Antibody Fv design against dihydrofolate reductase from Alphaproteobacteria

Target sequence: MLNPWPSDAKFQMGDYAAKKGRASWRGKIVGWYRTDLTNLGYAIESYFEPGSVQIYPETAIEMWMPPRSD

Starting Fv, numbered sequentially along each chain: VH: EVQLVQSGAEVKKPGASVKVSCKASGYTFFISTVHWVRQAPGQGLEWIGYILPVFGYTTYRRKFQGRVTMTADTSTSTVYMELSSLRSEDTAVYYCARWEATIDDGDKAVYWGQGTLVTVSS VL: DVQVTQSPSSLSASVGDRVTITCRSSQSLLYDDGKRYLSWYLHKPGKAPQLLIYEASKRASGVPDRFSGSGSGTDFTLTISSLQPEDFATYYCQQPGPGTITFGQGTKVEIK

Structure prediction before any mutation:
């Protein structure tokens, strides 16, 4: 089984999120990470370019809603 | 310098399966996606799918759904693509391609394996 | 889903020629972030494909500046300003839009 999702996470697998500020990165949360410098961060797969991923600490992202498909 | 080294050529009969490996060298296999693309003789490039190895997240082109399985062994920095129920039209050179994960709008970088010829013949 | 179609299927050219290849998408690739998500690849027989252009006009690292890309929402162009001997290859446009990634059928650039 995969490592369990952190109990302290504000976001879950499959949530849509965007980088705060004017940076345009946004998409679906597909993973999480921790490092010595980052308590909790997420991998976000681009909504516009599937398979393109950026990582951000939890404090740098916010909820985002994709446009309706219709 | 990142290098992707694929397993050697395969000859298979119709109905069999093939499993192609793609090993990253000179770099730890962390948060990146690995795509698989093939080219049949006389044809263009065809995307098959990708895997995000650290999390086991996969996306397959609908055409291949049910016949393709992508897996990863992060301890060896190796990704595998298995294609089952092989047919003659699956004869192709299969490439792996690594899309680097970036931070804060980093430039796109793509590294390619050398290709693996899979021949399906009776 | 989104389809991309290239023109021409092949062309013959001489070293030094200006070469233009077009790619048309069935839907706009200009998204709400202001970016145009179209990539161009070069592929030679016996070698791996090579990314040339991403986001319609950005050159990938190490790609010579004779390669340039431009485009609107549905019509995109790859230009080689002065063709070199190493540029004889097949070129593919690629859209990475929602649902599935697709390549154009390719444009073979041959020596005249």

All structures and binding effects described here are predicted by computation, and none has been measured.

The first candidate changes light-chain proline 96 and glycine 97 to serine. Its predicted affinity falls sharply relative to the starting design, which remains the parent sequence. In CDR-L3, Pro96 originally rests against target Glu49, and Gly97 grazes target Pro50. The candidate has no reliable placement on the target, so there are no new contacts to explain the loss.

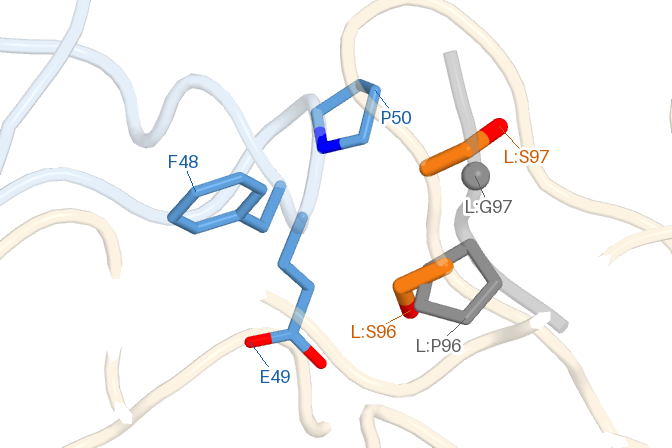
Light-chain proline 96 and glycine 97 to serine, overlaid on the parent pose, with old side chains gray, new ones orange and target Phe48, Glu49 and Pro50 blue. Each close-up shows one of several predicted models, with close polar atoms joined by dashes; the description keeps to bonds found in a majority of the models.

With heavy-chain threonine 33 to serine and leucine 52 to phenylalanine, affinity is estimated to be lower than that of the parent sequence, and neither change is kept. Ser33 preserves the hydrogen bond to the backbone of target Gly51. Phe52 reaches beyond leucine's partner, target Val30, to Glu45, Gly51 and Val53, while heavy-chain Trp99 loses target Glu49 and Gly51. The larger ring may gain its contacts at a neighbour's expense.

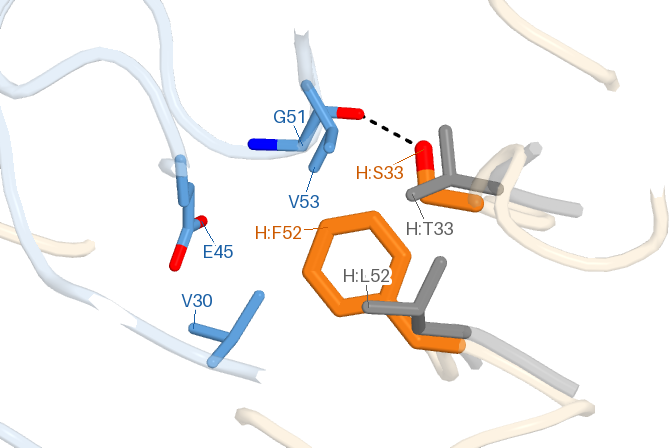
Heavy-chain leucine 52 to phenylalanine and threonine 33 to serine, with target Val30, Glu45, Gly51 and Val53.

For heavy-chain tyrosine 57 to arginine and isoleucine 103 to valine, with light-chain tyrosine 37 to glutamine, the model expects binding to fall steeply. In the parent sequence, Tyr57 touches target Val30 and hydrogen-bonds to Glu45, Ile103 meets target Ile55, and Tyr37 lies against target Phe48 and Glu49. No dependable pose emerges, perhaps because both aromatic rings are gone, and the candidate is dropped.

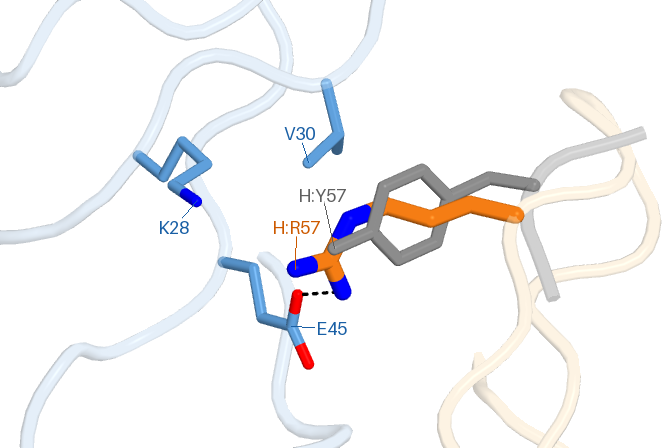
Heavy-chain tyrosine 57 to arginine, with target Lys28, Val30 and Glu45.

Think of heavy-chain tyrosine 50 to leucine, phenylalanine 55 to isoleucine and isoleucine 103 to leucine as a large predicted downgrade to binding. The parent sequence stands. Its Phe55 covers target Gly31 and Trp32, and its Tyr50 hydrogen-bonds to target Glu45 and the Gly51 backbone. A leucine side chain cannot make those bonds, which may contribute, though the new pose is too uncertain to tell.

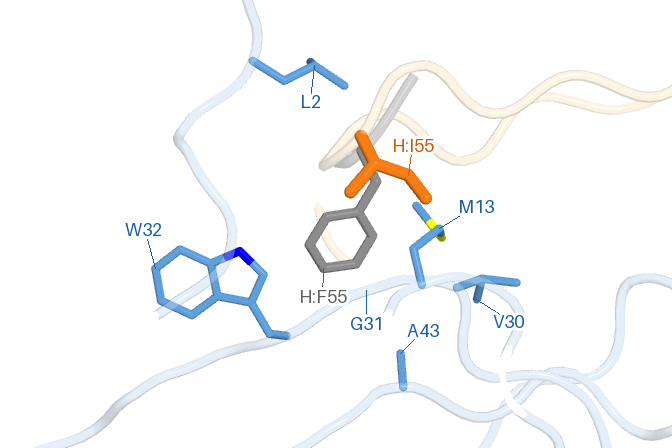
Heavy-chain phenylalanine 55 to isoleucine, overlaid on the parent pose near target Val30, Gly31 and Trp32.

For heavy-chain threonine 33 to tyrosine and threonine 102 to methionine, computed affinity drops far below that of the parent sequence, and both threonines stay. Thr33 sits against target Gly51, while Thr102 pairs backbone to backbone with target Val53 and Ile55 and hydrogen-bonds to Gln54. The candidate cannot be placed with confidence, and such close approaches may leave little room for bigger side chains.

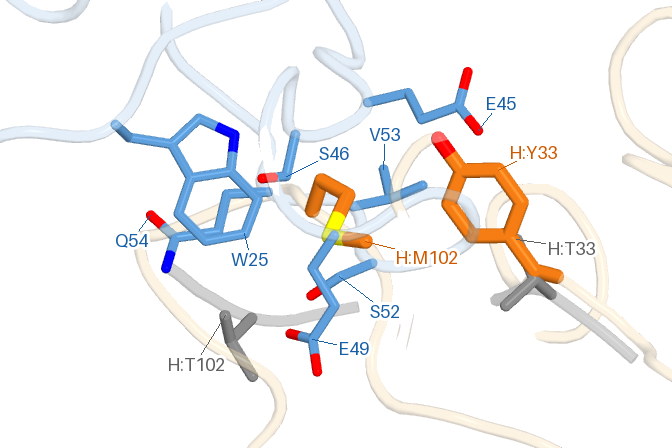
Heavy-chain threonine 102 to methionine and threonine 33 to tyrosine, overlaid on the parent pose near target Glu45, Ser52, Val53 and Gln54.

The candidate with heavy-chain tryptophan 99 to threonine, plus light-chain proline 96 to tyrosine and proline 98 to valine, is estimated to bind much more weakly and is discarded. Trp99 originally spans target Glu49, Gly51 and Ser52, Pro96 also meets that glutamate, and Pro98 has no steady partner. Reshaping two neighbours of target Glu49 may spoil the fit, but no trustworthy pose confirms this.

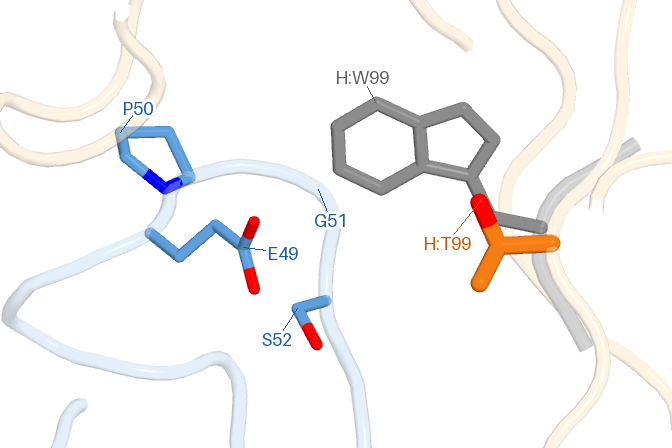
Heavy-chain tryptophan 99 to threonine, overlaid on the parent pose beside target Glu49 through Ser52.

For heavy-chain aspartate 105 to asparagine, with light-chain glycine 97 to leucine and proline 98 to glutamate, binding is expected to weaken greatly, so the parent sequence is retained. There, Asp105 has a backbone hydrogen bond with target Gln54, and the two light-chain residues hardly engage the target. These sparse contacts do not explain the loss, and the candidate's own pose is unresolved.

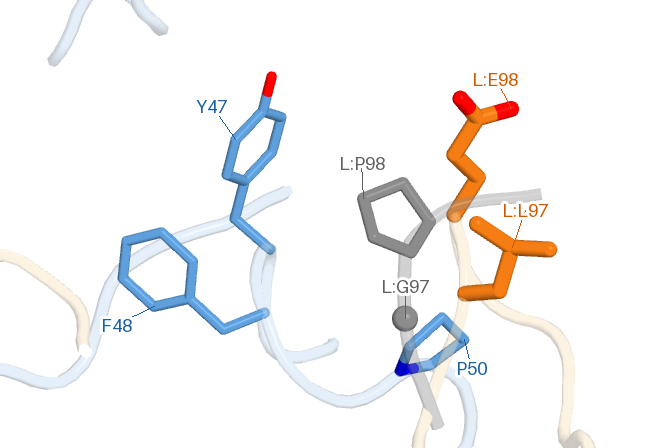
Light-chain proline 98 to glutamate and glycine 97 to leucine, overlaid on the parent pose near target Tyr47, Phe48 and Pro50.

Light-chain tyrosine 31 to lysine and proline 96 to serine amount to a predicted upgrade, and this candidate becomes the parent sequence. Lys31 still leans on target Phe48, and Ser96 on target Glu49. Elsewhere, light-chain Pro98 gains target Tyr47, light-chain Ile101 gains target Pro50, and heavy-chain Tyr50 packs against target Glu45. This packing seems to outweigh the loss of heavy-chain Leu52's contact with target Val30 and of heavy-chain Thr102's bonds to target Val53 and Gln54. Ser96 also appears in the first candidate, so the accompanying change evidently matters.

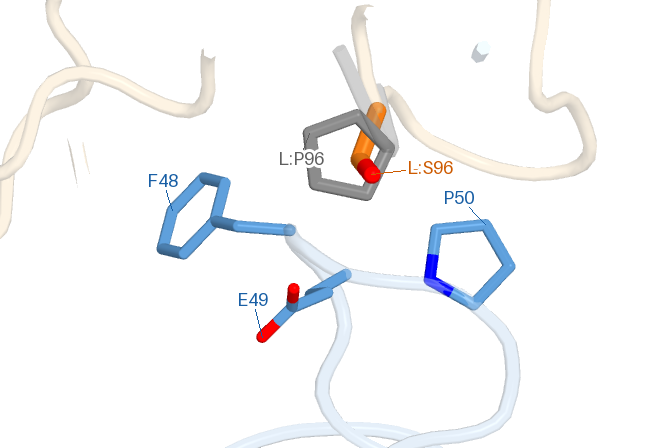
Light-chain proline 96 to serine, with target Phe48, Glu49 and Pro50.

For heavy-chain leucine 52 to isoleucine and light-chain serine 96 to glycine, modelled affinity falls sharply, and neither is adopted. The pose shifts, with Ile52 touching target Gln54 and Ile55 as well as leucine's partner Val53, and Gly96 letting go of target Glu49. A small side chain at light-chain 96 may help hold the Fv in register.

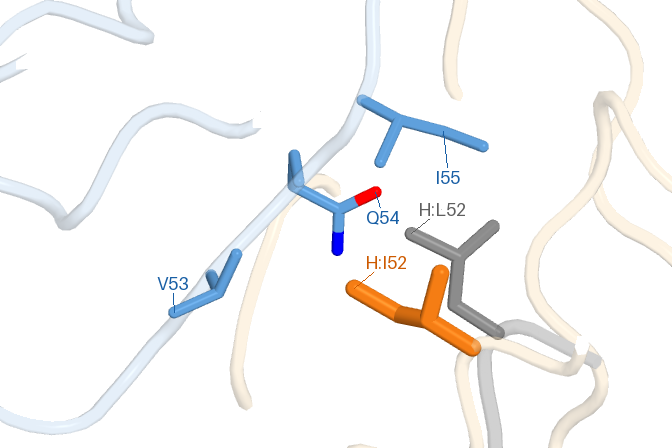
Heavy-chain leucine 52 to isoleucine, with the parent overlaid on the new pose near target Val53, Gln54 and Ile55.

With heavy-chain valine 54 to leucine, and light-chain lysine 31 and serine 96 both to tyrosine, estimated affinity is far lower than that of the parent sequence, which stays. Val54 has no steady contact, whereas Lys31 and Ser96 meet target Phe48 and Glu49. No clear pose results. Since the starting design accommodates Tyr31, bulk at light-chain 96 is a likelier suspect.

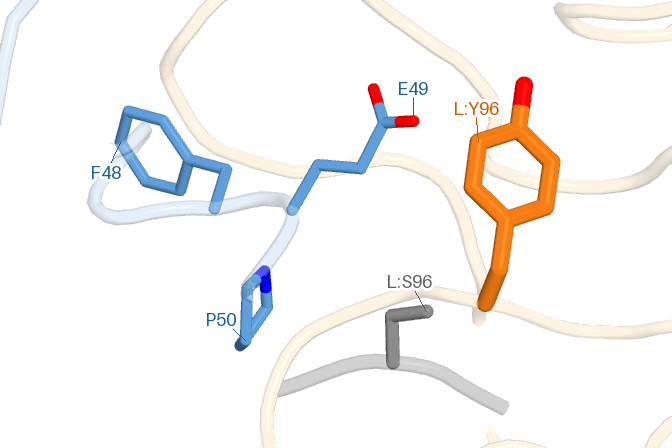
Light-chain serine 96 to tyrosine, with target Phe48, Glu49 and Pro50.

For light-chain serine 96 to arginine and proline 98 to glutamate, the model expects a large fall in binding, and the pair is rejected. Ser96 adjoins target Glu49, and Pro98 touches target Tyr47 and Asp70. Arginine may be too long despite its complementary charge, and glutamate may be repelled by Asp70, but without a credible pose both ideas remain guesses.

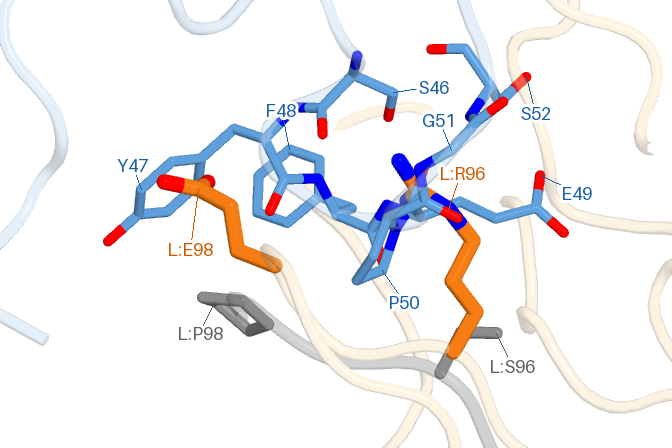
Light-chain proline 98 to glutamate and serine 96 to arginine, overlaid on the parent pose along target Ser46 through Ser52.

Think of heavy-chain serine 32 to alanine, tryptophan 99 to glutamine and isoleucine 103 to threonine as an upgrade to predicted binding. All three carry forward. Ala32, like serine, has no steady partner. Gln99 gives up tryptophan's packing on target Glu49 and Gly51 and only brushes Gly51 and Ser52. Thr103 reaches target Ile55, which Ile103 no longer holds in the parent sequence. Heavy-chain Phe29 and Ile31 gain target Ile55 and Tyr33 respectively, and heavy-chain Leu52 trades target Val53 for Val30. A slimmer CDR-H3 may let the neighbouring loops settle onto the target's strands.

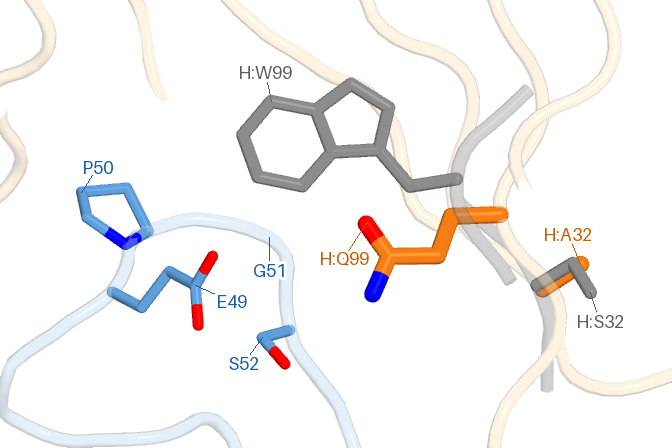
Heavy-chain tryptophan 99 to glutamine and serine 32 to alanine, with target Glu49 through Ser52.

For heavy-chain phenylalanine 55 to methionine and lysine 108 to arginine, with light-chain lysine 31 to phenylalanine, predicted affinity stays about level, and the parent sequence is unchanged. Met55 keeps target Gly31 and Trp32 but exchanges Val30 and Ala43 for Trp5 and Met13. Arg108 preserves the salt bridge to target Glu49 and adds a hydrogen bond to Ser52, while Phe31 still meets target Phe48. Heavy-chain gains may be offset in CDR-L3, which loses its hydrogen bonds to the target Phe48 backbone and its contact with Tyr47.

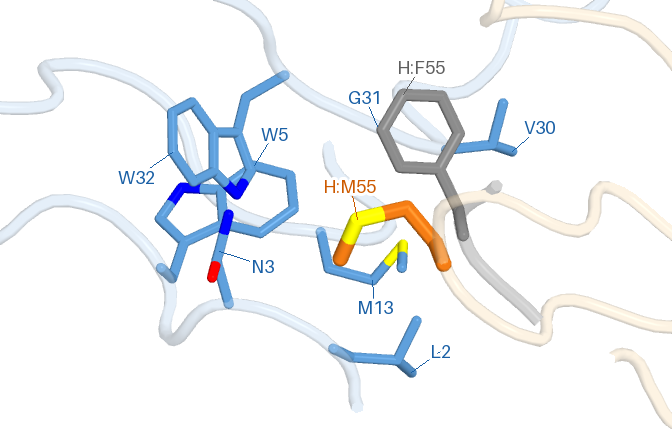
Heavy-chain phenylalanine 55 to methionine, with target Trp5, Met13, Val30, Gly31 and Trp32.

With heavy-chain valine 110 to isoleucine, plus light-chain aspartate 32 to serine and glycine 97 to valine, affinity is estimated to be higher, making this the new parent sequence. Position 110 stays off the target, and Ser32 skims target Phe48 without aspartate's faint contact with Arg26. Val97 grazes target Phe48 and Pro50, but it and light-chain Ser96 lose their hydrogen bonds to the Phe48 backbone. In the heavy chain, Leu52 regains target Val53 and Asp105 bonds to target Gln54, while Asp104 releases target Tyr56. These exchanges do not clearly explain the gain.

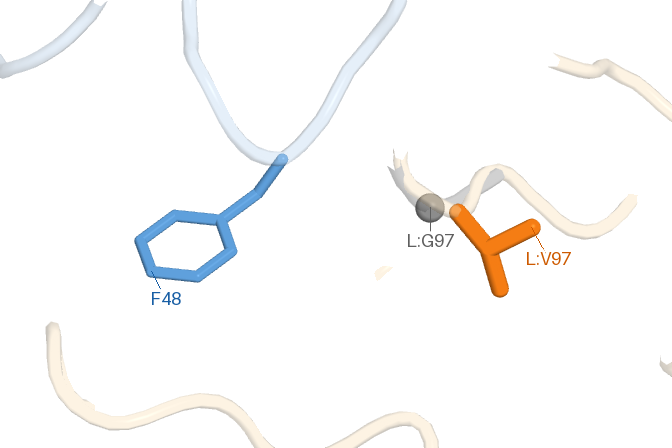
Light-chain glycine 97 to valine, with target Phe48.

For heavy-chain phenylalanine 29 to valine and threonine 33 to tyrosine, with light-chain lysine 31 to leucine, binding is expected to fall steeply, and none is kept. The Fv takes a different pose, in which Val29 loses target Ile55 and Leu31 loses target Phe48. Tyr33 leaves target Gly51 to lie on Gln54 and Ile55, bonding to the latter's backbone. This again suggests that tyrosine cannot fit where threonine sits.

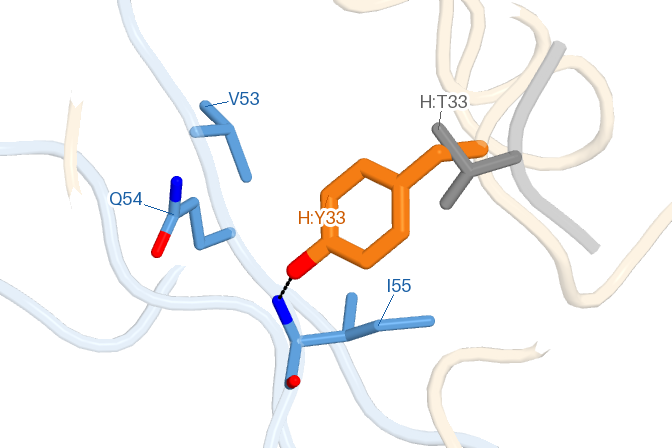
Heavy-chain threonine 33 to tyrosine, with the parent overlaid on the new pose near target Val53, Gln54 and Ile55.

Heavy-chain phenylalanine 55 to isoleucine and tyrosine 57 to lysine are a major downgrade to modelled binding and are not adopted. Ile55 keeps target Val30 and gains Met13 but loses Gly31 and Ala43. Lys57 swaps packing on target Val30 for a salt bridge with Glu45, and heavy-chain Leu52 loses target Val53. An ion pair, which costs desolvation, apparently cannot replace the lost aromatic packing.

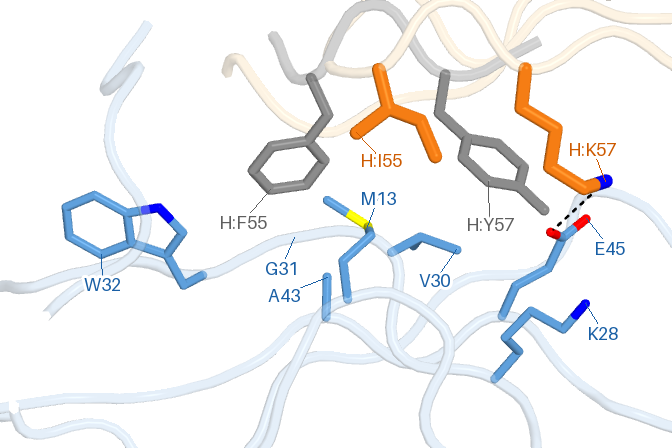
Heavy-chain phenylalanine 55 to isoleucine and tyrosine 57 to lysine, with target Met13, Val30, Gly31, Ala43 and Glu45.

The best design carries heavy-chain Ala32, Gln99, Thr103 and Ile110 with light-chain Lys31, Ser32, Ser96 and Val97, and is predicted to bind far better than the start, with a confidently modelled interface.

Final Fv: VH: EVQLVQSGAEVKKPGASVKVSCKASGYTFFIATVHWVRQAPGQGLEWIGYILPVFGYTTYRRKFQGRVTMTADTSTSTVYMELSSLRSEDTAVYYCARQEATTDDGDKAIYWGQGTLVTVSS VL: DVQVTQSPSSLSASVGDRVTITCRSSQSLLKSDGKRYLSWYLHKPGKAPQLLIYEASKRASGVPDRFSGSGSGTDFTLTISSLQPEDFATYYCQQSVPGTITFGQGTKVEIK

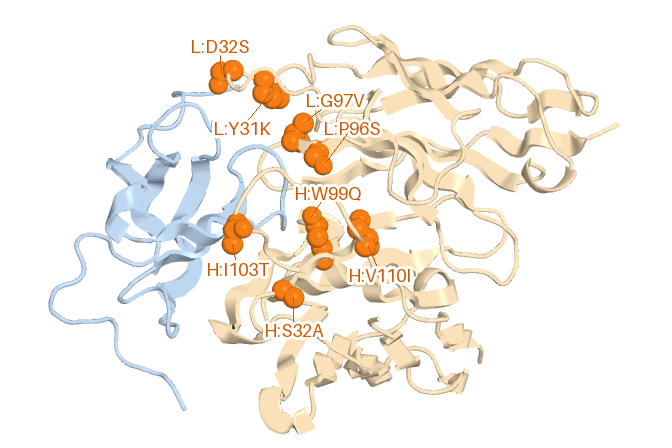
The final complex, with the target pale blue, the binder pale orange and side chains that differ from the start as orange spheres.

The predictions favor a binder that grips the target's Tyr47 to Ser52 loop and covers the adjoining strands. On the loop, they favor a small hydroxyl side chain at heavy-chain 33 for target Gly51, tyrosine at heavy-chain 50 for target Pro50, Gly51 and nearby Glu45, and a positive charge at heavy-chain 108 for target Glu49. Light-chain Tyr37, a compact Ser96 and Pro98 complete the grip, while light-chain 31 can meet target Phe48 with lysine or an aromatic ring. On the strands, they favor aromatics at heavy-chain 55 and 57 and leucine at 52 around target Val30, with heavy-chain Thr102 pairing its backbone with target Val53 and Ile55. Heavy-chain 99 need not be large.

Because every candidate combines changes, the cautions are inferences. The predictions repeatedly disfavor candidates with tyrosine at heavy-chain 33, isoleucine at heavy-chain 55, a positive charge at heavy-chain 57, bulk at light-chain 96 or glutamate at light-chain 98.